# Tuning an antibody Fv against a Bacillota DUF1048 protein

The target is a DUF1048 domain-containing protein from Bacillota, possibly a single domain of it: MNFWEKITGSDMTKEMKTFESRAKKLPADYQTAWKQINANLWPHSDFTGRNLMPILDGVLGLLEETAADGQRVQEVLGDDIKGFCSALAGEEGAKVLSRQVARAAQQ

The starting binder is an antibody Fv: VH: EVQLVESGGGLVQPGGSLRLSCAASGFTVSDYAMTWVRQAPGKGLEWIGYIEGGGGDTYYASWAKSRSTISRDTSKNTVYLQMGSLRAEDMAVYYCARGMPGPPDYLGAWGQGTTVTVSS VL: AIRMTQSPSSFSASTGDRVTITCQASESIDTFVSWYQQKPGKAPKLLIYYDYILQSGVPSRFSGSGSGTDFTLTISSLQPEDFATYYCAQVDYSDDTNMVFGGGTKVEIK

A model of the two together, with the target as the first chain:
Amino acid sequence: MNFWEKITGSDMTKEMKTFESRAKKLPADYQTAWKQINANLWPHSDFTGRNLMPILDGVLGLLEETAADGQRVQEVLGDDIKGFCSALAGEEGAKVLSRQVARAAQQ
Amino acid sequence: EVQLVESGGGLVQPGGSLRLSCAASGFTVSDYAMTWVRQAPGKGLEWIGYIEGGGGDTYYASWAKSRSTISRDTSKNTVYLQMGSLRAEDMAVYYCARGMPGPPDYLGAWGQGTTVTVSS
Amino acid sequence: AIRMTQSPSSFSASTGDRVTITCQASESIDTFVSWYQQKPGKAPKLLIYYDYILQSGVPSRFSGSGSGTDFTLTISSLQPEDFATYYCAQVDYSDDTNMVFGGGTKVEIK
Repeated sequence: MNFWEKITGSDMTKEMKTFESRAKKLPADYQTAWKQINANLWPHSDFTGRNLMPILDGVLGLLEETAADGQRVQEVLGDDIKGFCSALAGEEGAKVLSRQVARAAQQ
Repeated sequence: EVQLVESGGGLVQPGGSLRLSCAASGFTVSDYAMTWVRQAPGKGLEWIGYIEGGGGDTYYASWAKSRSTISRDTSKNTVYLQMGSLRAEDMAVYYCARGMPGPPDYLGAWGQGTTVTVSS
Repeated sequence: AIRMTQSPSSFSASTGDRVTITCQASESIDTFVSWYQQKPGKAPKLLIYYDYILQSGVPSRFSGSGSGTDFTLTISSLQPEDFATYYCAQVDYSDDTNMVFGGGTKVEIK
């Protein structure tokens, strides 16, 4: 059982606030995308929301890296944020994220 | 399907005690913050306390701390509220609710409540 | 522990109105606000969590916003089923953990 599988409510709140602090440092279009990702990802949470924490951390890392590279947010996320979030929440979410990291690195 | 069913309400005497149960199904109570909230007739929601997921630390509103105990029985998947030294102002509907794992940031599932009446 | 002050405490509105309910914390505590709807004789129902995220099944006419000490629930076009009492809530972890509800806002039919 890894860190995210053991996390409890106050730790989750602290981590979510840390994510929001990191997101505030992003360009405005990225901040808007971050809110859209949360609005479309959290409905896929199971009973706990623990399963979304590493996904959110990974997505935020992708946004930070690609914003630092000067890419536009649509180049990273595409036009279908709802579909992107559904794929991330699925069994192969880690592979979806790894593919996006690889594609962003080629820019 | 997540479901919470409270029981144990009824008529109590001033100075008496209440012992409420919250039977849960569709999830394991020890994985979540399990919260008790009450509502007096015509009044707003009042937090009583909760039991944290995992280690089971308990936290209480300052007014409830000296006379309340929240506990759970994982084998029965049930959370309990015991409160003593009851007064007329303790007359209320008592709800249990489930939060996120650990302390509750929001209460996503609620029982239907059980009514405690305190005779005057 | 913090106090959550809701305003207004009640008001009358008509179907189709834009309704705004405000919740103000006595101080900024680095946590999220949740919003609940309660109809007479029923348990509360979660509408919004993490300040702005709609709970599953909640219509898109509901939205949440705010930060720091000031939080807002908005109903963009009031429907007959929205006449209810609304509560905000926040968890204060600073000393003893304590969940705090606002006093409630009753939305009545005009």

The site spans helices and loops. The binder's light chain lies against target helix residues including T13, M16, K17, E20, N38 and W42, while its heavy chain reaches loop residues G9, F47 and T48. Numbering is sequential along each chain.

Every structure and binding effect here is inferred by computation, and none has been observed. Each step is compared with the working design, the best one so far.

## Heavy P103D

Q: What happens when aspartate replaces this CDR-H3 proline?

A: The variant ranks lower and is dropped. Heavy P103 rests against target G9, whereas the mutant cannot be placed reliably. Proline restricts backbone motion, so losing it may loosen the loop.

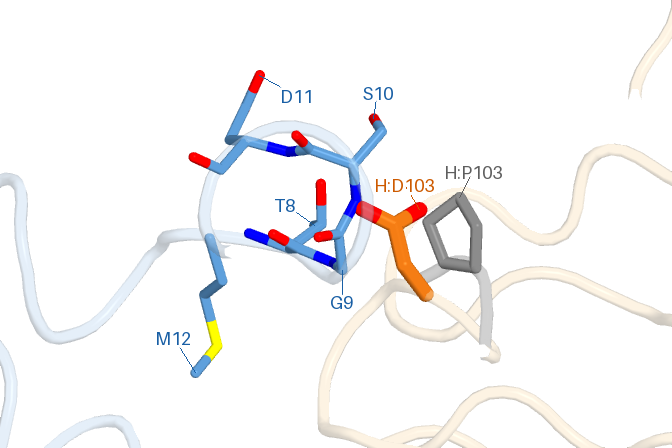
Heavy P103D near target G9 and S10, with the old side chain gray, the new one orange and target residues blue. Only one of the repeated predictions is pictured each time, with dashes for its possible hydrogen bonds; the discussion ignores those that don't recur across predictions.

## Heavy Y32I

Q: How does isoleucine compare with tyrosine in CDR-H1?

A: It comes out ahead in the prediction and enters the working design. Tyrosine packs against target F47 and hydrogen-bonds to its backbone; isoleucine only grazes it. Light I53 gains target A39, but other contacts disappear, including the backbone hydrogen bond from light T31 to target K17. The contacts do not explain the gain.

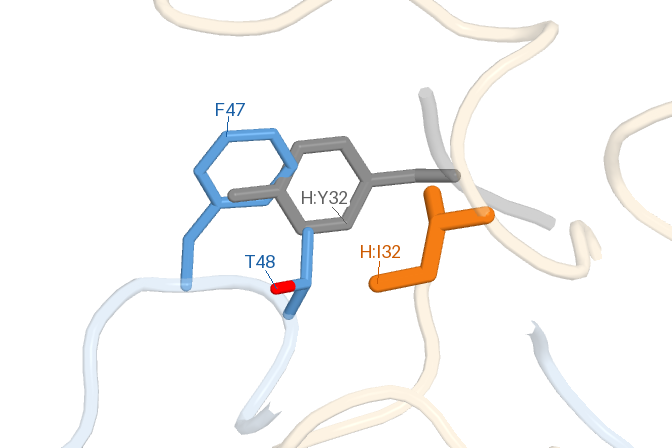
Heavy Y32I beside target F47 and T48.

## Light Y50A

Q: What does alanine do at this CDR-L2 position?

A: The mutation is predicted to be damaging, so tyrosine stays. Light Y50 lies against target M16, E20 and N38 and hydrogen-bonds to E20. With alanine, no dependable pose emerges, plausibly because a methyl group can neither fill that space nor donate the bond.

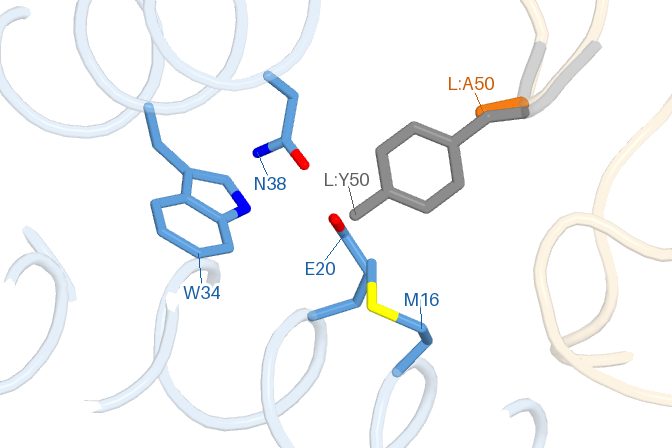
Light Y50A among target M16, E20 and N38.

## Light Y50E

Q: And glutamate at the same position?

A: This variant is expected to be a much weaker binder and is discarded. Its placement is also uncertain. Beyond losing the ring, it would put a negative charge near target E20, and repulsion could explain the heavier penalty.

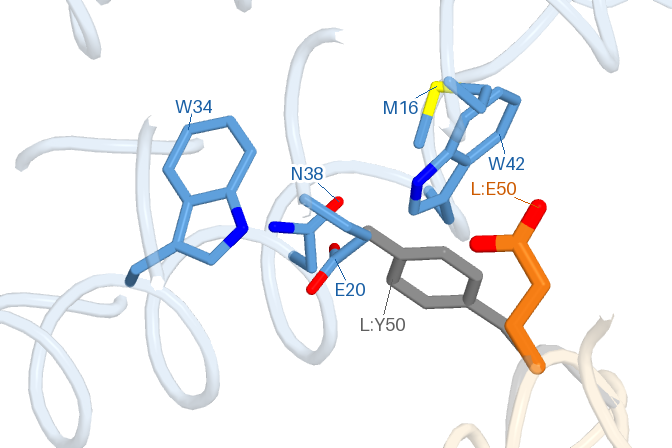
Light Y50E near target M16, E20 and W42.

## Light Y52R

Q: How does arginine fare in place of another CDR-L2 tyrosine?

A: The calculation strongly disfavors it, and tyrosine remains. Light Y52 leans on target K35 and N38, while the arginine variant has no trustworthy pose. A ring can lie along lysine's hydrocarbon stem, whereas arginine may be repelled by its positive tip.

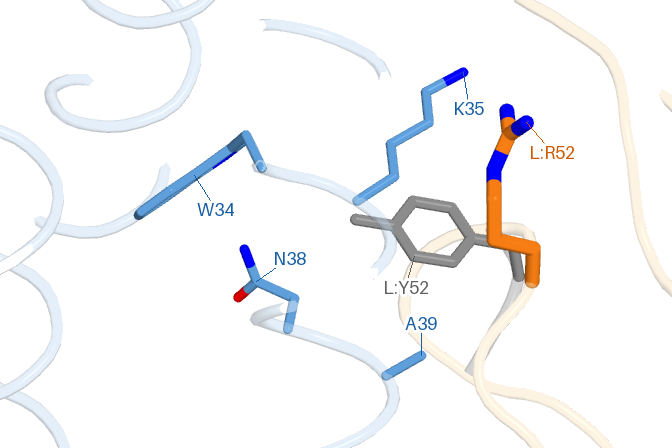
Light Y52R beside target K35 and N38.

## Heavy I32F/light I53F

Q: What if phenylalanine replaces an isoleucine in each chain?

A: The pair comes out behind in the prediction and is set aside. The Fv adopts a different pose, and heavy position 32 loses its faint touch on target F47. Light I53 covers target N38, A39 and W42, but F53 keeps only A39. The rings may fit poorly, though neither mutation can be blamed individually.

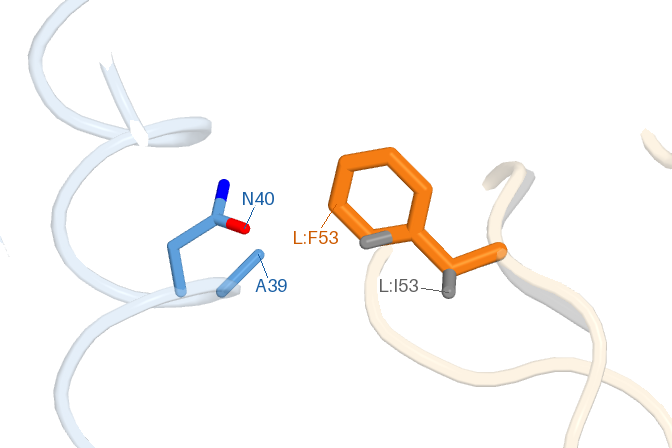
Light I53F near target A39 and N40.

## Light Y52R/I53L

Q: What happens when the arginine is paired with a neighboring leucine?

A: The combination ranks far lower and is not kept. The original residues together cover target K35, N38, A39 and W42; the mutant yields no reliable arrangement. Light Y52R already carries a large penalty alone, so this says little about leucine.

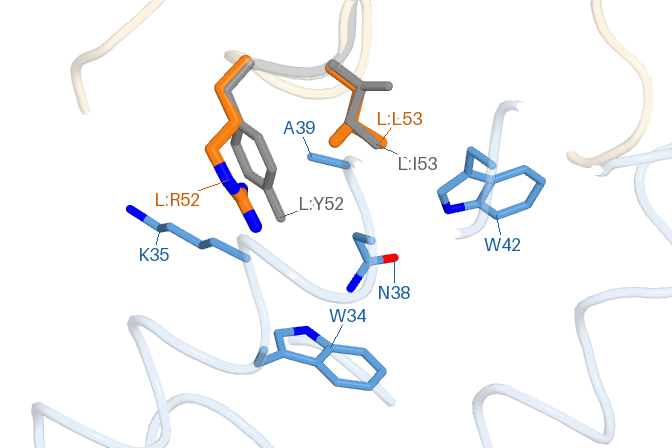
Light Y52R/I53L facing target K35, N38, A39 and W42.

## Heavy P101E/P103D

Q: What follows from exchanging two CDR-H3 prolines for acids?

A: The exchange is predicted to be severely damaging and is rejected. Heavy P101 skims target M12, W42 and the loop around F47, while heavy P103 now sits against target M12 and T13. The mutant's pose is unresolved. Added flexibility and charge could both contribute, but the share due to P101E is unknown.

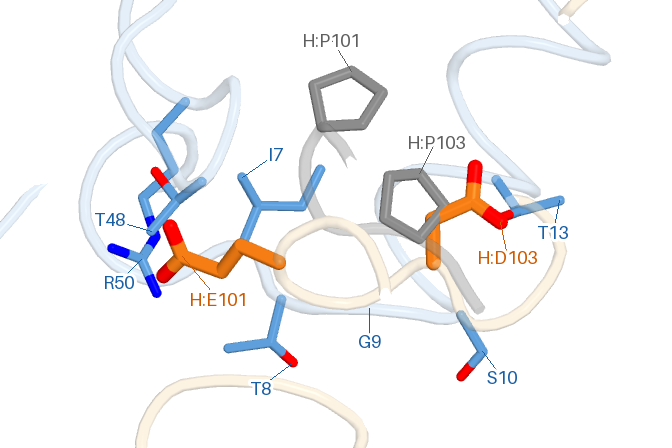
Heavy P101E/P103D near target G9, T13 and T48.

## Heavy G54D/P101Q

Q: How about aspartate in CDR-H2 with glutamine in CDR-H3?

A: The calculation favors this pair, and both join the working design. Heavy position 54 has no lasting target contact before or after, and heavy Q101 only brushes target T48. Elsewhere, heavy I32 settles against target F47, and light T31 regains target T13 and its backbone hydrogen bond to K17. The benefit may be indirect and cannot be assigned to either mutation.

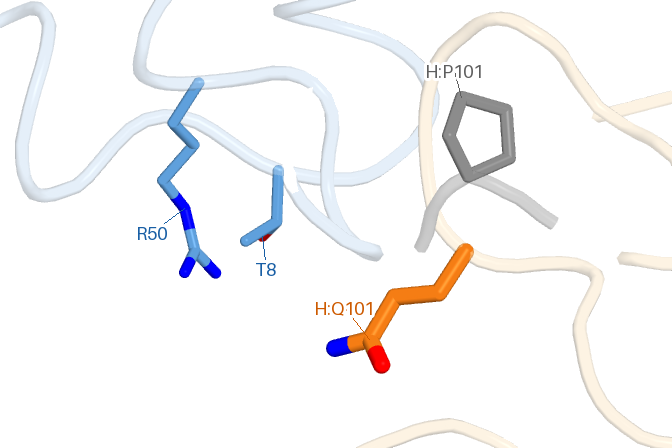
Heavy P101Q near target T8 and R50.

## Light T97I

Q: What does isoleucine do at this CDR-L3 position?

A: It ranks lower, so threonine stays. Neither side chain consistently reaches the target, yet light Y93 loses its contact with target G9. Removing threonine's hydroxyl may subtly reshape the loop.

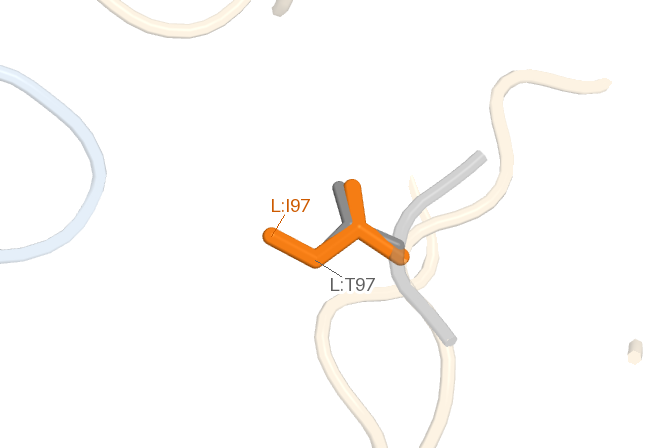
Light T97I, with no target residue close enough to draw.

## Heavy R98L/light Y49K

Q: What if one chain loses a positive charge and the other gains one?

A: The pair is predicted to be tolerated, ranking about level, and the working design is unchanged. Heavy position 98, at the base of CDR-H3, still meets target F47, and light framework position 49 still meets target W42. Leucine and lysine's stem can both lie against rings. As the pose shifts, heavy V2 and F27 gain target F47 and heavy M100 gains target G9, while light Y52 loses target N38. These effects may cancel.

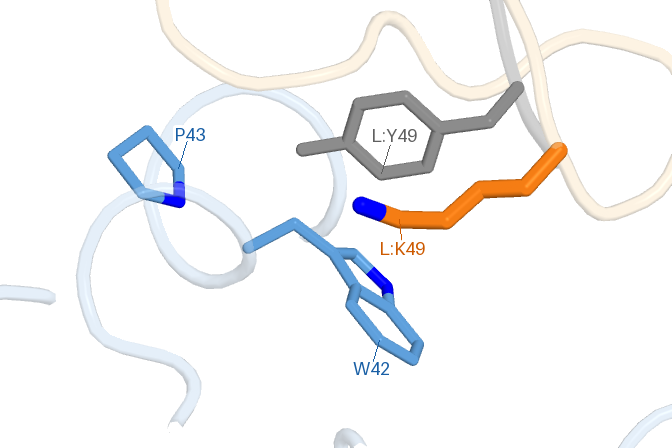
Light Y49K beside target W42 and P43.

## Heavy A33L

Q: How does a larger hydrophobic residue fare here in CDR-H1?

A: The variant is expected to be a stronger binder and becomes the working design. Alanine makes no persistent target contact, and leucine just reaches target T8. Meanwhile, heavy Q101 gains a hydrogen bond to the backbone of target S45 and packs against D46 and F47. Leucine may help by positioning CDR-H3.

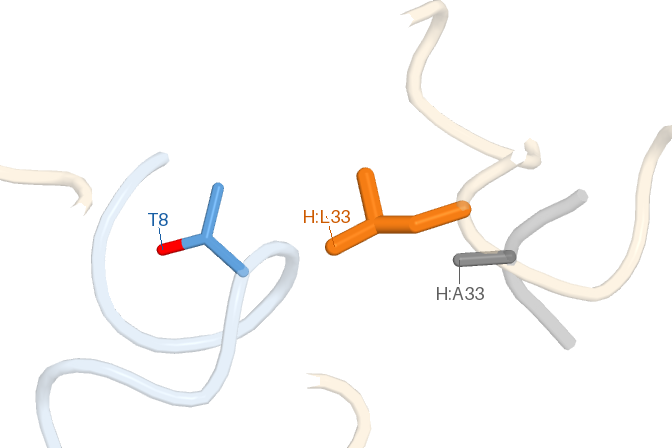
Heavy A33L near target T8.

## Heavy G102H/P103V

Q: What happens when histidine and valine enter the middle of CDR-H3?

A: The design comes out behind in the prediction, and both mutations are dropped. Heavy G102 shares a backbone-to-backbone hydrogen bond with target F47, and heavy P103 now rests on target W42. In the shifted pose, histidine merely grazes target M12 and T48, and valine has no stable contact. Heavy Q101 also loses target S45 and D46. The glycine-proline pair probably supports the required loop shape.

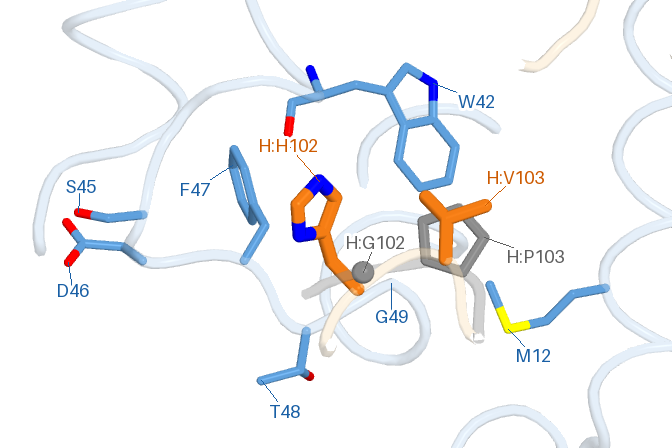
Heavy G102H/P103V near target M12, W42 and F47.

## Heavy E52L/D105E

Q: What about leucine in CDR-H2 and a longer acid in CDR-H3?

A: The pair is predicted to be advantageous and is carried forward. Heavy position 52 still touches target I7, now with a hydrophobic side chain matching its partner. Heavy E105 preserves aspartate's hydrogen bond to target T13 and adds packing against G9. Either change could account for the gain.

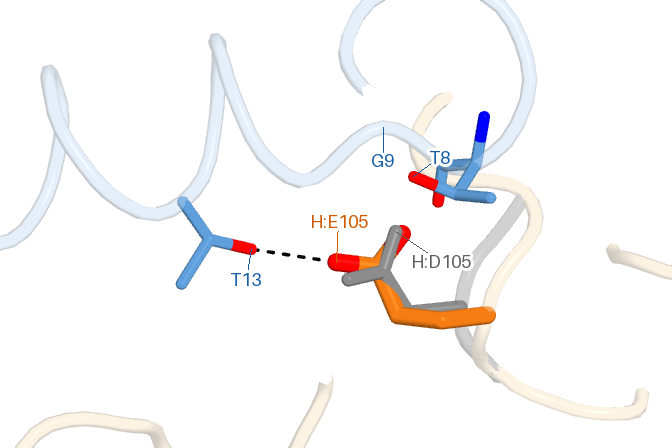
Heavy D105E beside target T8, G9 and T13.

## Light F32E

Q: How does glutamate compare with this CDR-L1 phenylalanine?

A: It is expected to give a far weaker binder and is not adopted. Light F32 spreads across target T13, M16, K17 and E20, while the mutant cannot be positioned with confidence. Any attraction to target K17 is probably outweighed by lost ring packing and the nearby charge of E20.

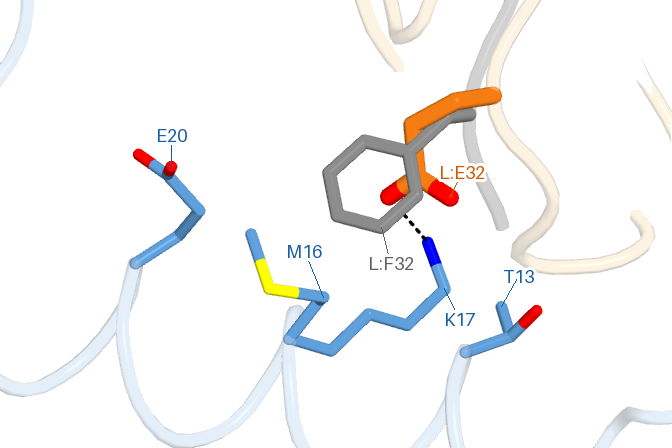
Light F32E against target T13, M16, K17 and E20.

## Heavy G102R

Q: What does arginine do in place of the CDR-H3 glycine?

A: It is heavily disfavored by the calculation, so glycine stays. The backbone hydrogen bond to target F47 gives way to contact with G9. Heavy Q101 trades target S45 and D46 for T48, and heavy Y59 loses its hydrogen bond to target W4. As with histidine, a bulky side chain seems to disrupt the loop's close approach.

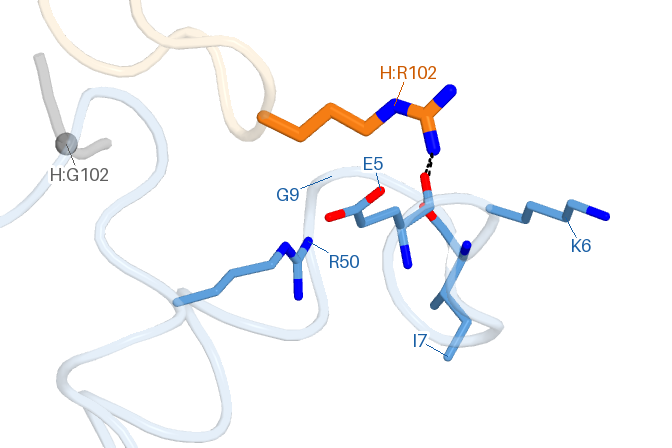
Heavy G102R near target I7, G9 and R50.

## The resulting design

The best design overall comes from step 14 and carries heavy Y32I/A33L/E52L/G54D/P101Q/D105E, with the light chain unchanged. It ranks far higher than the start, with a confidently predicted interface.

Its sequence is: VH: EVQLVESGGGLVQPGGSLRLSCAASGFTVSDILMTWVRQAPGKGLEWIGYILGDGGDTYYASWAKSRSTISRDTSKNTVYLQMGSLRAEDMAVYYCARGMQGPPEYLGAWGQGTTVTVSS VL: AIRMTQSPSSFSASTGDRVTITCQASESIDTFVSWYQQKPGKAPKLLIYYDYILQSGVPSRFSGSGSGTDFTLTISSLQPEDFATYYCAQVDYSDDTNMVFGGGTKVEIK

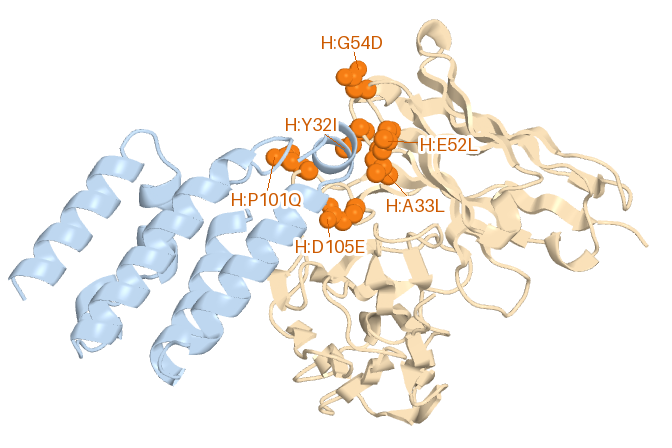
The final complex, with the target pale blue, the binder pale orange and side chains differing from the start as orange spheres.

## What this target wants from a binder

On the helices, the predictions favor aromatic side chains. Light F32 covers target T13, M16, K17 and E20, and light Y50 meets target M16 and W42. Light Y52 lies against target K35 and N38 and, in the final model, supplies a hydrogen bond to E20. Light I53 adds hydrophobic packing against target N38 and W42.

At the target's S45–F47 loop, they favor backbone hydrogen bonds from heavy Q101 and G102, with heavy I32 against target F47 and heavy P103 against target W42. Leucine at heavy 33 may support this arrangement.

Toward the target's N-terminus, the favored design places hydrophobic heavy L52 on target I7 and has heavy E105 accept a hydrogen bond from target T13. Heavy D54 ends up touching target F3 and I7. All three arrived in paired mutations, so their individual value is uncertain.

The predictions argue against acids at light 32 or 50, alanine at light 50, arginine at light 52, bulk at heavy 102, and giving up the proline at heavy 103.